# A nanobody against a STAS-like domain from Deinococcus

The surface this nanobody covers is a stretch of helices beside an exposed strand, with greasy side chains lying among charged ones. It belongs to a STAS-like domain-containing protein from Deinococcus. All structures and changes in binding here come from computation, not measurement.

Target sequence: MEITKVSLVNIAKTSVCTSSEDGIRVYDTIITEFTKNHIVDLSFKDVKYVISAFLNAAIGQLYKDYSDTYLRERLALSHVNNEQLEILREVIANAKKYYTNMALYEEHRREILGDDDGED

Starting nanobody: DVQLQASGGGSVQAGGSLRLSCVASQNIDNPYELGWYRQVPGSQRERVALIFTGLTAYAGSVEGRFTISRDNAKNSIYLQMNNLKPEDSAVYYCRARASRDYWGQGTQVTVSS

A model of the two together, with the target as the first chain:
């Protein structure tokens, strides 16, 4: 299986990774490689600053449609430092919780309450 | 208490391969980090490869050469090390982080040119 290296700095066109819009471009690049049946090596090389909003857009979003098993096999991170890993831990934990709860809520809402817009 | 046992080290020529194993004596509940660190004498331990919140993360120096994996049924993690270089010589330690921080005793890897 082919490995594609994806550079955060090259995709975002900046070492200061703070824009959700730039994070979405990283996300789009990742899922495009997944449709090609490629493994993604997501490189943090030369990142000088990164915040949770960027990482949630780039990586957290993946948890909506991809399982832990899939991502473990298809997405690797390289050149990460300790600070970046701690931010990413919180982002991933929150994303998993959010998308699990969202899916369960939507299932129950559609089956039990119908198309109620929650006017209460 | 949980004990981590690292094994699989040894001597190998440059370009060779080794597979390290780390077995926990009992299940670790909901770990957010499982992985491998290494240390040469006189240096601090450095991160090599992790399964961190379900994703894999690698040090730049081992990128493309090492692969971490997990066998949940055996409470084990592994490090497949390919295309080994003399710079990879170190004591390799496994680590598990959950509510507590667990370290194995280490296994020596020696790569000769």
């Amino acid at each position: 299986m082919e490995i594609t290296k994806v550079s955060l700095v090259n995709i975002a066109k900046t070492s200061v990774c703070t824009s959700s819009e730039d994070g979405i471009r990283v996300y789009d690049t990742i899922i495009t490689e997944f449709t090609k049946n490629h493994i993604v090596d997501l490189s943090f090389k030369d990142v000088k600053y990164v915040i949770s909003a960027f990482l949630n857009a780039a990586i957290g979003q993946l948890y909506k449609d991809y399982s832990d098993t899939y991502l473990r096999e298809r997405l690797a991170l390289s050149h990460v430092n300790n600070e970046q890993l701690e931010i990413l831990r919180e982002v991933i934990a929150n994303a998993k919780k959010y998308y699990t709860n969202m899916a369960l809520y939507e299932e129950h809402r559609r089956e039990i309450l119908g198309d109620d817009d929650g006017e209460d | 208490d949980v004990q981590l046992q690292a094994s699989g080290g040894g001597s190998v020529q440059a370009g060779g391969s080794l597979r390290l194993s780390c077995v926990a004596s009992q299940n670790i509940d909901n770990p957010y980090e499982l992985g491998w660190y290494r240390q040469v004498p006189g240096s601090q331990r450095e991160r090599v490869a992790l399964i961190f919140t379900g994703l894999t993360a690698y040090a730049g120096s081992v990128e493309g050469r090492f692969t971490i994996s997990r066998d949940n049924a055996k409470n084990s993690i592994y490090l497949q090390m390919n295309n080994l270089k003399p710079e990879d010589s170190a004591v390799y330690y496994c680590r598990a982080r959950a509510s507590r921080d667990y370290w194995g005793q280490g296994t020596q890897v020696t790569v000769s040119s």

Numbering runs sequentially along each chain, not by an antibody scheme. At the start, the binder's CDR2 runs along target residues L77 to H79 and reaches helical residues L71, L85, R89 and I92. Each step mutates the working design, the best so far.

## Step 1: L55T

Binder L55, in CDR2, rests against target L71, L75 and I92. L55T is predicted to make the binder much less potent than the working design. No reliable pose emerges. Threonine is probably too small and polar for this hydrophobic pocket.

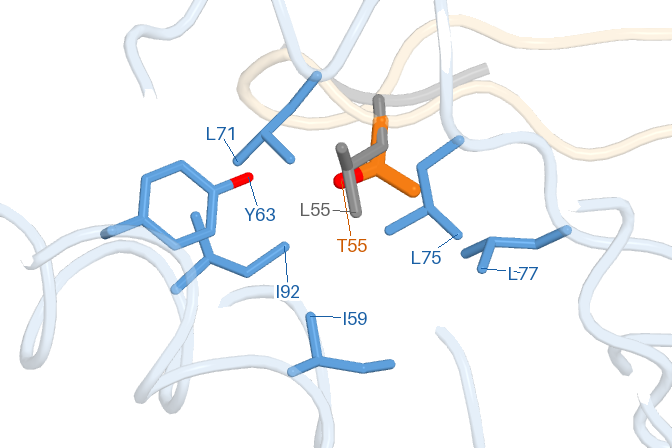
L55T, laid onto the earlier pose, near target L71, L75 and I92, with the old side chain gray, the new one orange and target residues blue. Each close-up shows one of several predicted models, with close polar atoms joined by dashes; the discussion ignores those that don't recur across predictions.

## Step 2: L55M

The same leucine, among target L71, L75 and I92, now becomes methionine. With L55M in place, the binder is predicted to underperform the working design, and its placement is uncertain. Methionine is greasy but unbranched and flexible, so shape probably matters too.

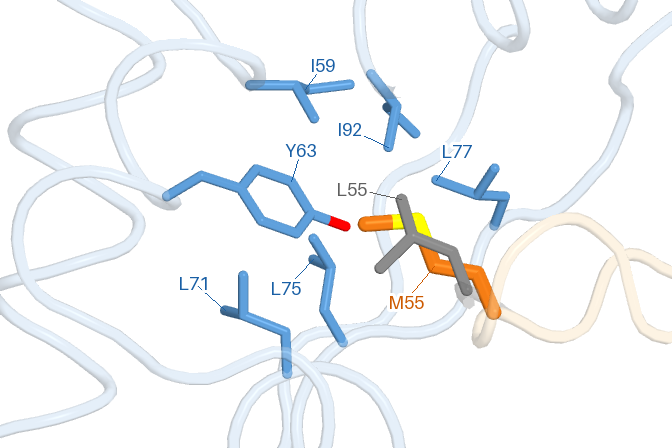
L55M near target L71, L75 and I92.

## Step 3: F52L and L55I

In CDR2, F52 lies against target L85 and R89, while L55 occupies its pocket. Predicted affinity rises, and this pair becomes the working design.

L52 meets target I92. I55 keeps L71 and L75 and trades I92 for Y63 and L77. Binder E33 gains a salt bridge to target R89, and L50 and I51 gain contacts, while R97 loses its bridge to target E86. The smaller residue and the differently branched one may let the loop settle better, but neither earns the credit alone.

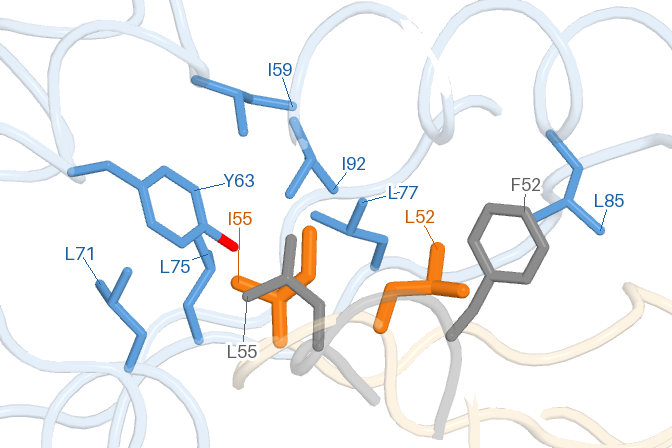
F52L and L55I among target Y63, L71, L75, L77, L85 and I92.

## Step 4: E33D

Binder E33, in CDR1, holds the salt bridge to target R89. For E33D, the computed verdict is strongly unfavorable, with no dependable pose. Aspartate keeps the charge but is one carbon shorter, which suggests that reach matters.

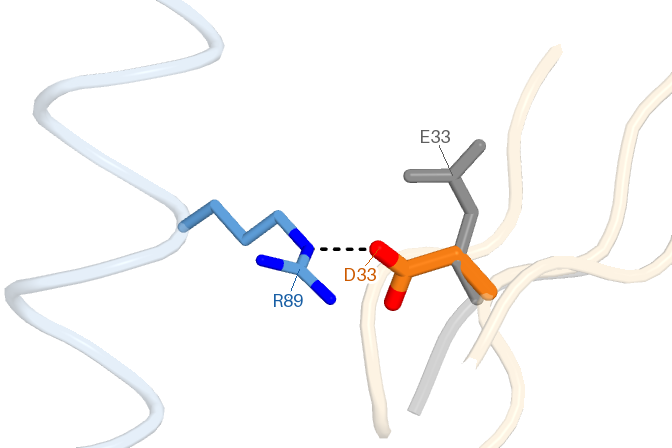
E33D beside target R89.

## Step 5: G54W

Binder G54, in CDR2, makes a backbone hydrogen bond with target R72. G54W is expected to leave the binder far less potent than the working design. The complex cannot be placed with confidence. The loop may lack room for a side chain here, or need glycine's backbone freedom.

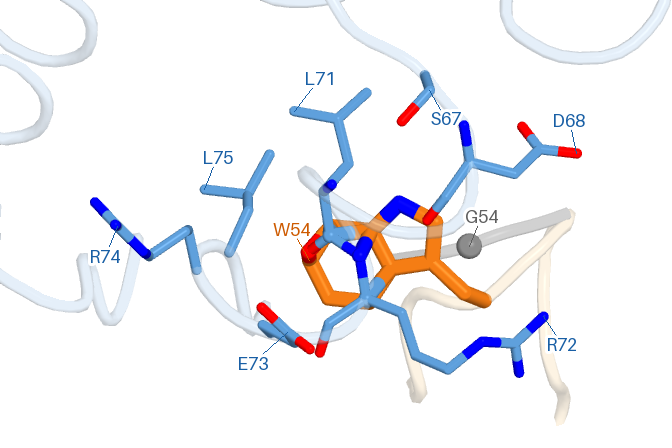
G54W near target D68, L71 and R72.

## Step 6: L50I and A57K

In CDR2, L50 contacts target L85, and A57 only grazes L77, V80 and L85. With both mutations, the modelled binder falls far behind the working design and has no settled pose. A charge among greasy residues could be responsible, as could the altered branching at position 50.

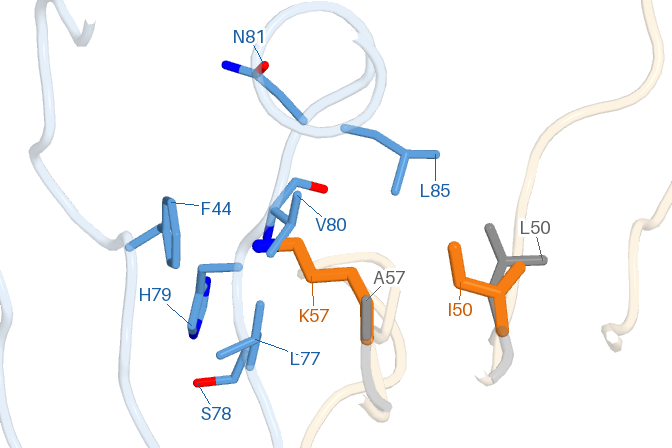
L50I and A57K, laid onto the earlier pose, near target L77, V80 and L85.

## Step 7: T53H

Binder T53, in CDR2, touches target K96 and hydrogen-bonds to Y63 through its backbone. Predicted affinity rises sharply with T53H, which joins the working design.

Histidine keeps the backbone bond, lies against Y63, I92 and K96, and adds a hydrogen bond to K96. Binder L52 also reaches target R89. A flat ring with polar nitrogens probably suits this partly greasy, partly charged rim.

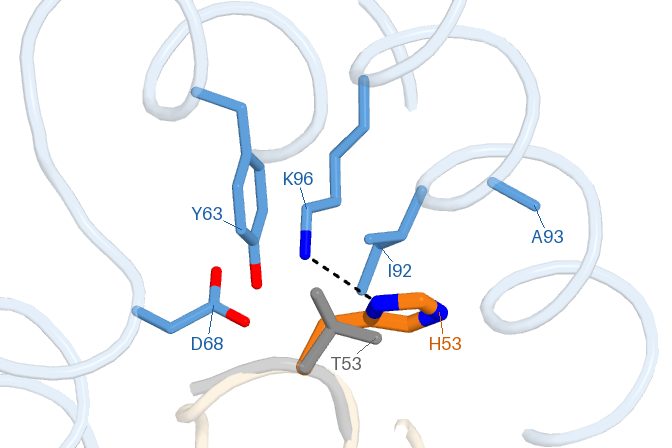
T53H among target Y63, I92 and K96.

## Step 8: L50M

Binder L50 sits against target L85. For L50M, the predicted verdict is strongly unfavorable. Methionine still touches L85, but binder framework residue Y37 loses its hydrogen bond to target R89. Leucine's shape may help hold that neighboring arrangement together.

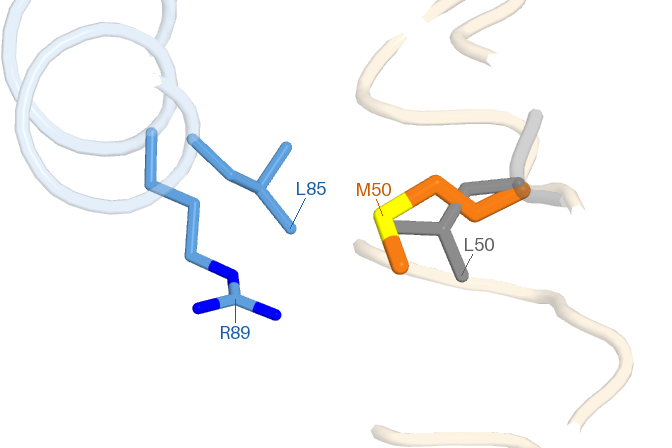
L50M beside target L85 and R89.

## Step 9: A57I

Binder A57 only brushes target L77 and V80. A57I is predicted to make the binder more potent, and it is carried forward. Isoleucine makes full contact with both, and binder framework residue E63 now meets target S78. The larger side chain likely fills hydrophobic space that alanine leaves empty.

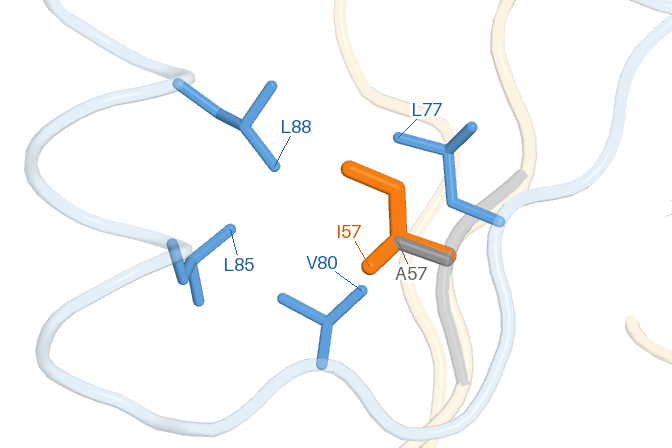
A57I among target L77, V80, L85 and L88.

## Step 10: T56V

Binder T56, in CDR2, pairs backbone to backbone with target L75 and L77. With T56V in place, the modelled binder roughly matches the working design, which keeps threonine. Valine preserves the pairing and touches target A76, so the hydroxyl seems dispensable.

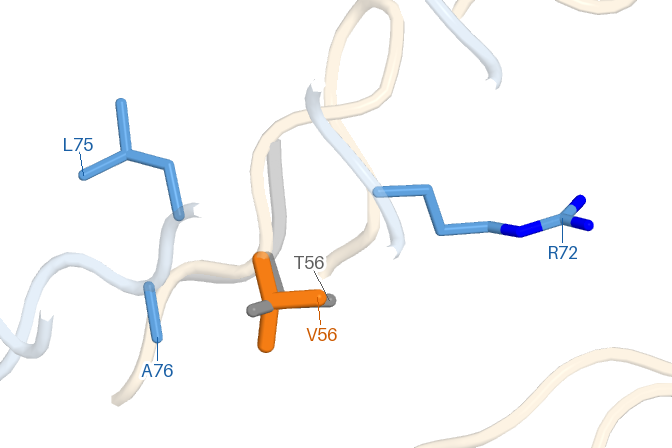
T56V near target R72, L75 and A76.

## Step 11: T56N

The same threonine, paired with target L75 and L77, becomes asparagine. Predicted affinity is about level, and the working design stands. N56 keeps the pairing, touches A76 and hydrogen-bonds to the backbone of target R72. That bond may merely replace one to water.

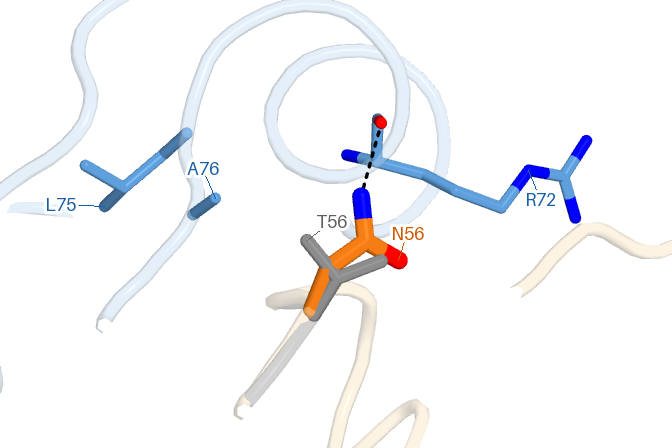
T56N near target R72, L75 and A76.

## Step 12: T56D

T56D places a negative charge on this backbone partner of target L75 and L77. The computed verdict is neutral, so threonine stays. D56 forms a salt bridge with target R72 and touches A76, but retains only the L77 backbone bond. Since greasy, polar and charged residues fare alike, this position probably contributes mainly through its backbone.

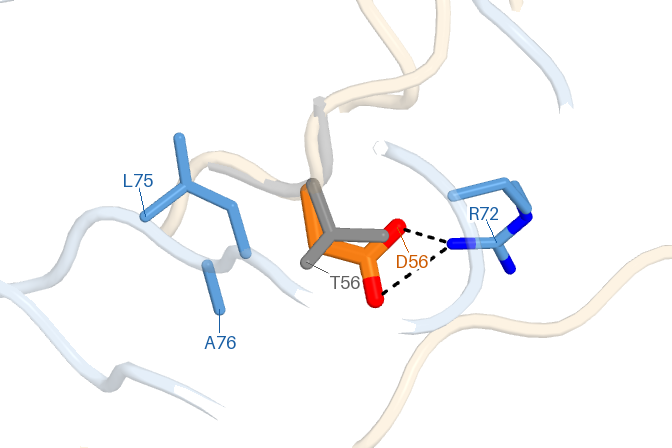
T56D near target R72, L75 and A76.

## Step 13: E33V and Y58W

Binder E33 bridges to target R89, and Y58, in CDR2, makes backbone bonds with target L77, H79 and V80. Together, these mutations are expected to make the binder much less potent than the working design.

V33 has no lasting target contact, binder Y37 loses its bond to R89, and W58 keeps only L77. Either the missing charge or the shortened backbone pairing could explain the drop.

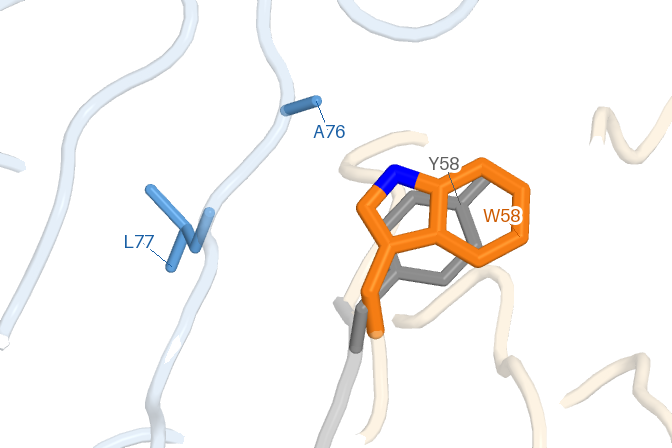
Y58W beside target A76 and L77.

## Step 14: G54L and I57T

Binder G54 lightly touches target D68, L71 and R72, while I57 leans on L77 and V80. With this pair, the binder is predicted to trail the working design by a wide margin, and no trustworthy pose results. Leucine may crowd the loop, and threonine offers less hydrophobic surface. Their effects cannot be separated.

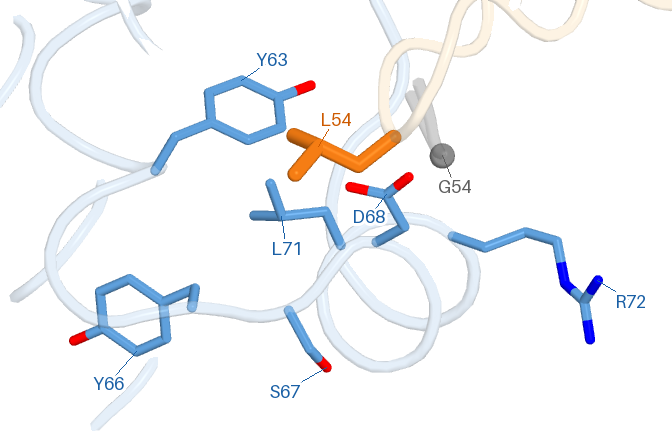
G54L, laid onto the earlier pose, near target D68, L71 and R72.

## Step 15: E33P and L50V

Binder E33 and L50 engage target R89 and L85, respectively. Predicted affinity falls steeply with the two mutations.

P33 only skims those residues, V50 makes no persistent contact, and binder Y37 again loses R89. Binder Y32 and R97 pick up R89, and R97 regains its bridge to target E86. These gains apparently cannot replace the lost charge pair and hydrophobic packing.

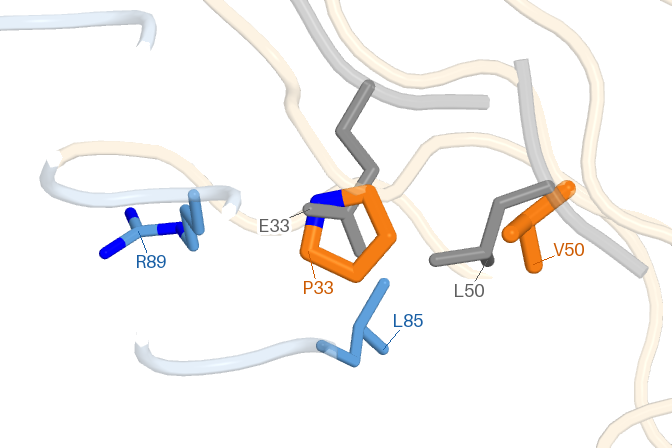
E33P and L50V near target L85 and R89.

## Step 16: G54Q

Binder G54 lies at the edge of contact with target D68, L71 and R72. For G54Q, the modelled verdict is strongly unfavorable.

Glutamine touches D68 and hydrogen-bonds to R72. However, binder H53 loses its packing against target Y63 and its bond to K96, and I55 loses L71. A side chain here seems to displace its neighbors, which would also fit the tryptophan and leucine results.

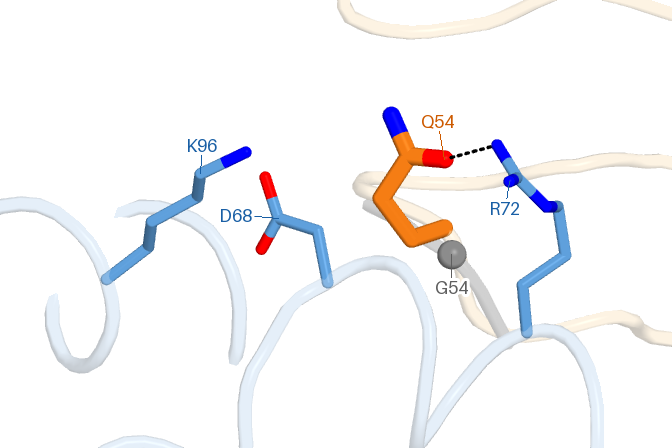
G54Q near target D68, R72 and K96.

## Step 17: L50Y and R97Y

Binder L50 contacts target L85, while R97, in CDR3, sits near the like-charged target R89. This pair is predicted to leave the binder far less potent than the working design.

Y50 still meets L85, and Y97 has no stable target contact. Binder Y37 loses its bond to R89, while framework R47 loses its bond to target V80 and comes close to R89. The bulky ring at position 50 may disturb this region, though R97Y could contribute.

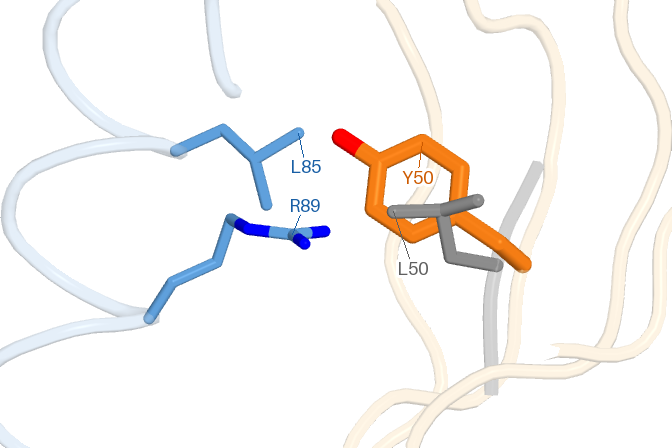
L50Y beside target L85 and R89.

## The final design

The best design carries F52L, T53H, L55I and A57I. It is predicted to bind far better than the start, with a confidently modelled interface.

Final nanobody: DVQLQASGGGSVQAGGSLRLSCVASQNIDNPYELGWYRQVPGSQRERVALILHGITIYAGSVEGRFTISRDNAKNSIYLQMNNLKPEDSAVYYCRARASRDYWGQGTQVTVSS

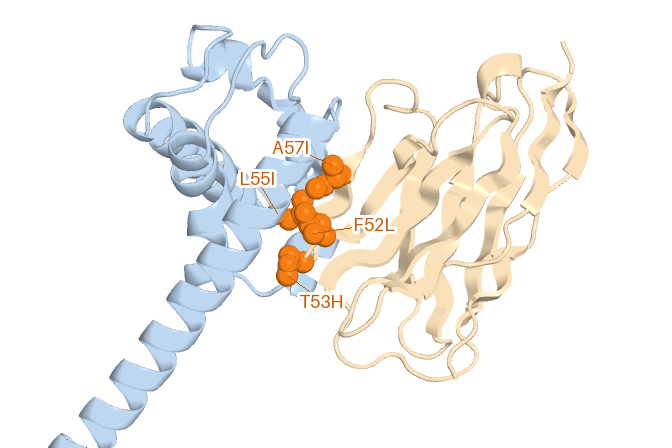
The whole final complex, with the target pale blue, the binder pale orange and the side chains that differ from the start as orange spheres.

## What this target wants

The predictions favor a CDR2 that pairs its backbone with the target from L75 to V80, through binder positions 56 and 58. Position 56 tolerates varied side chains.

Around that pairing, they favor branched hydrophobic residues: isoleucine at 57 against target L77 and V80, leucine at 50 against L85, and, tested only as a pair, leucine at 52 against I92 with isoleucine at 55 among Y63, L71, L75 and L77. At the rim, they favor histidine at 53 for target Y63 and K96, and E33 with Y37 holding target R89.

They disfavor any tested replacement of binder G54 or L50, shortening or removing the acid at 33, and threonine or methionine at 55. Lysine and threonine at 57 are suspect, though each appears only alongside another mutation.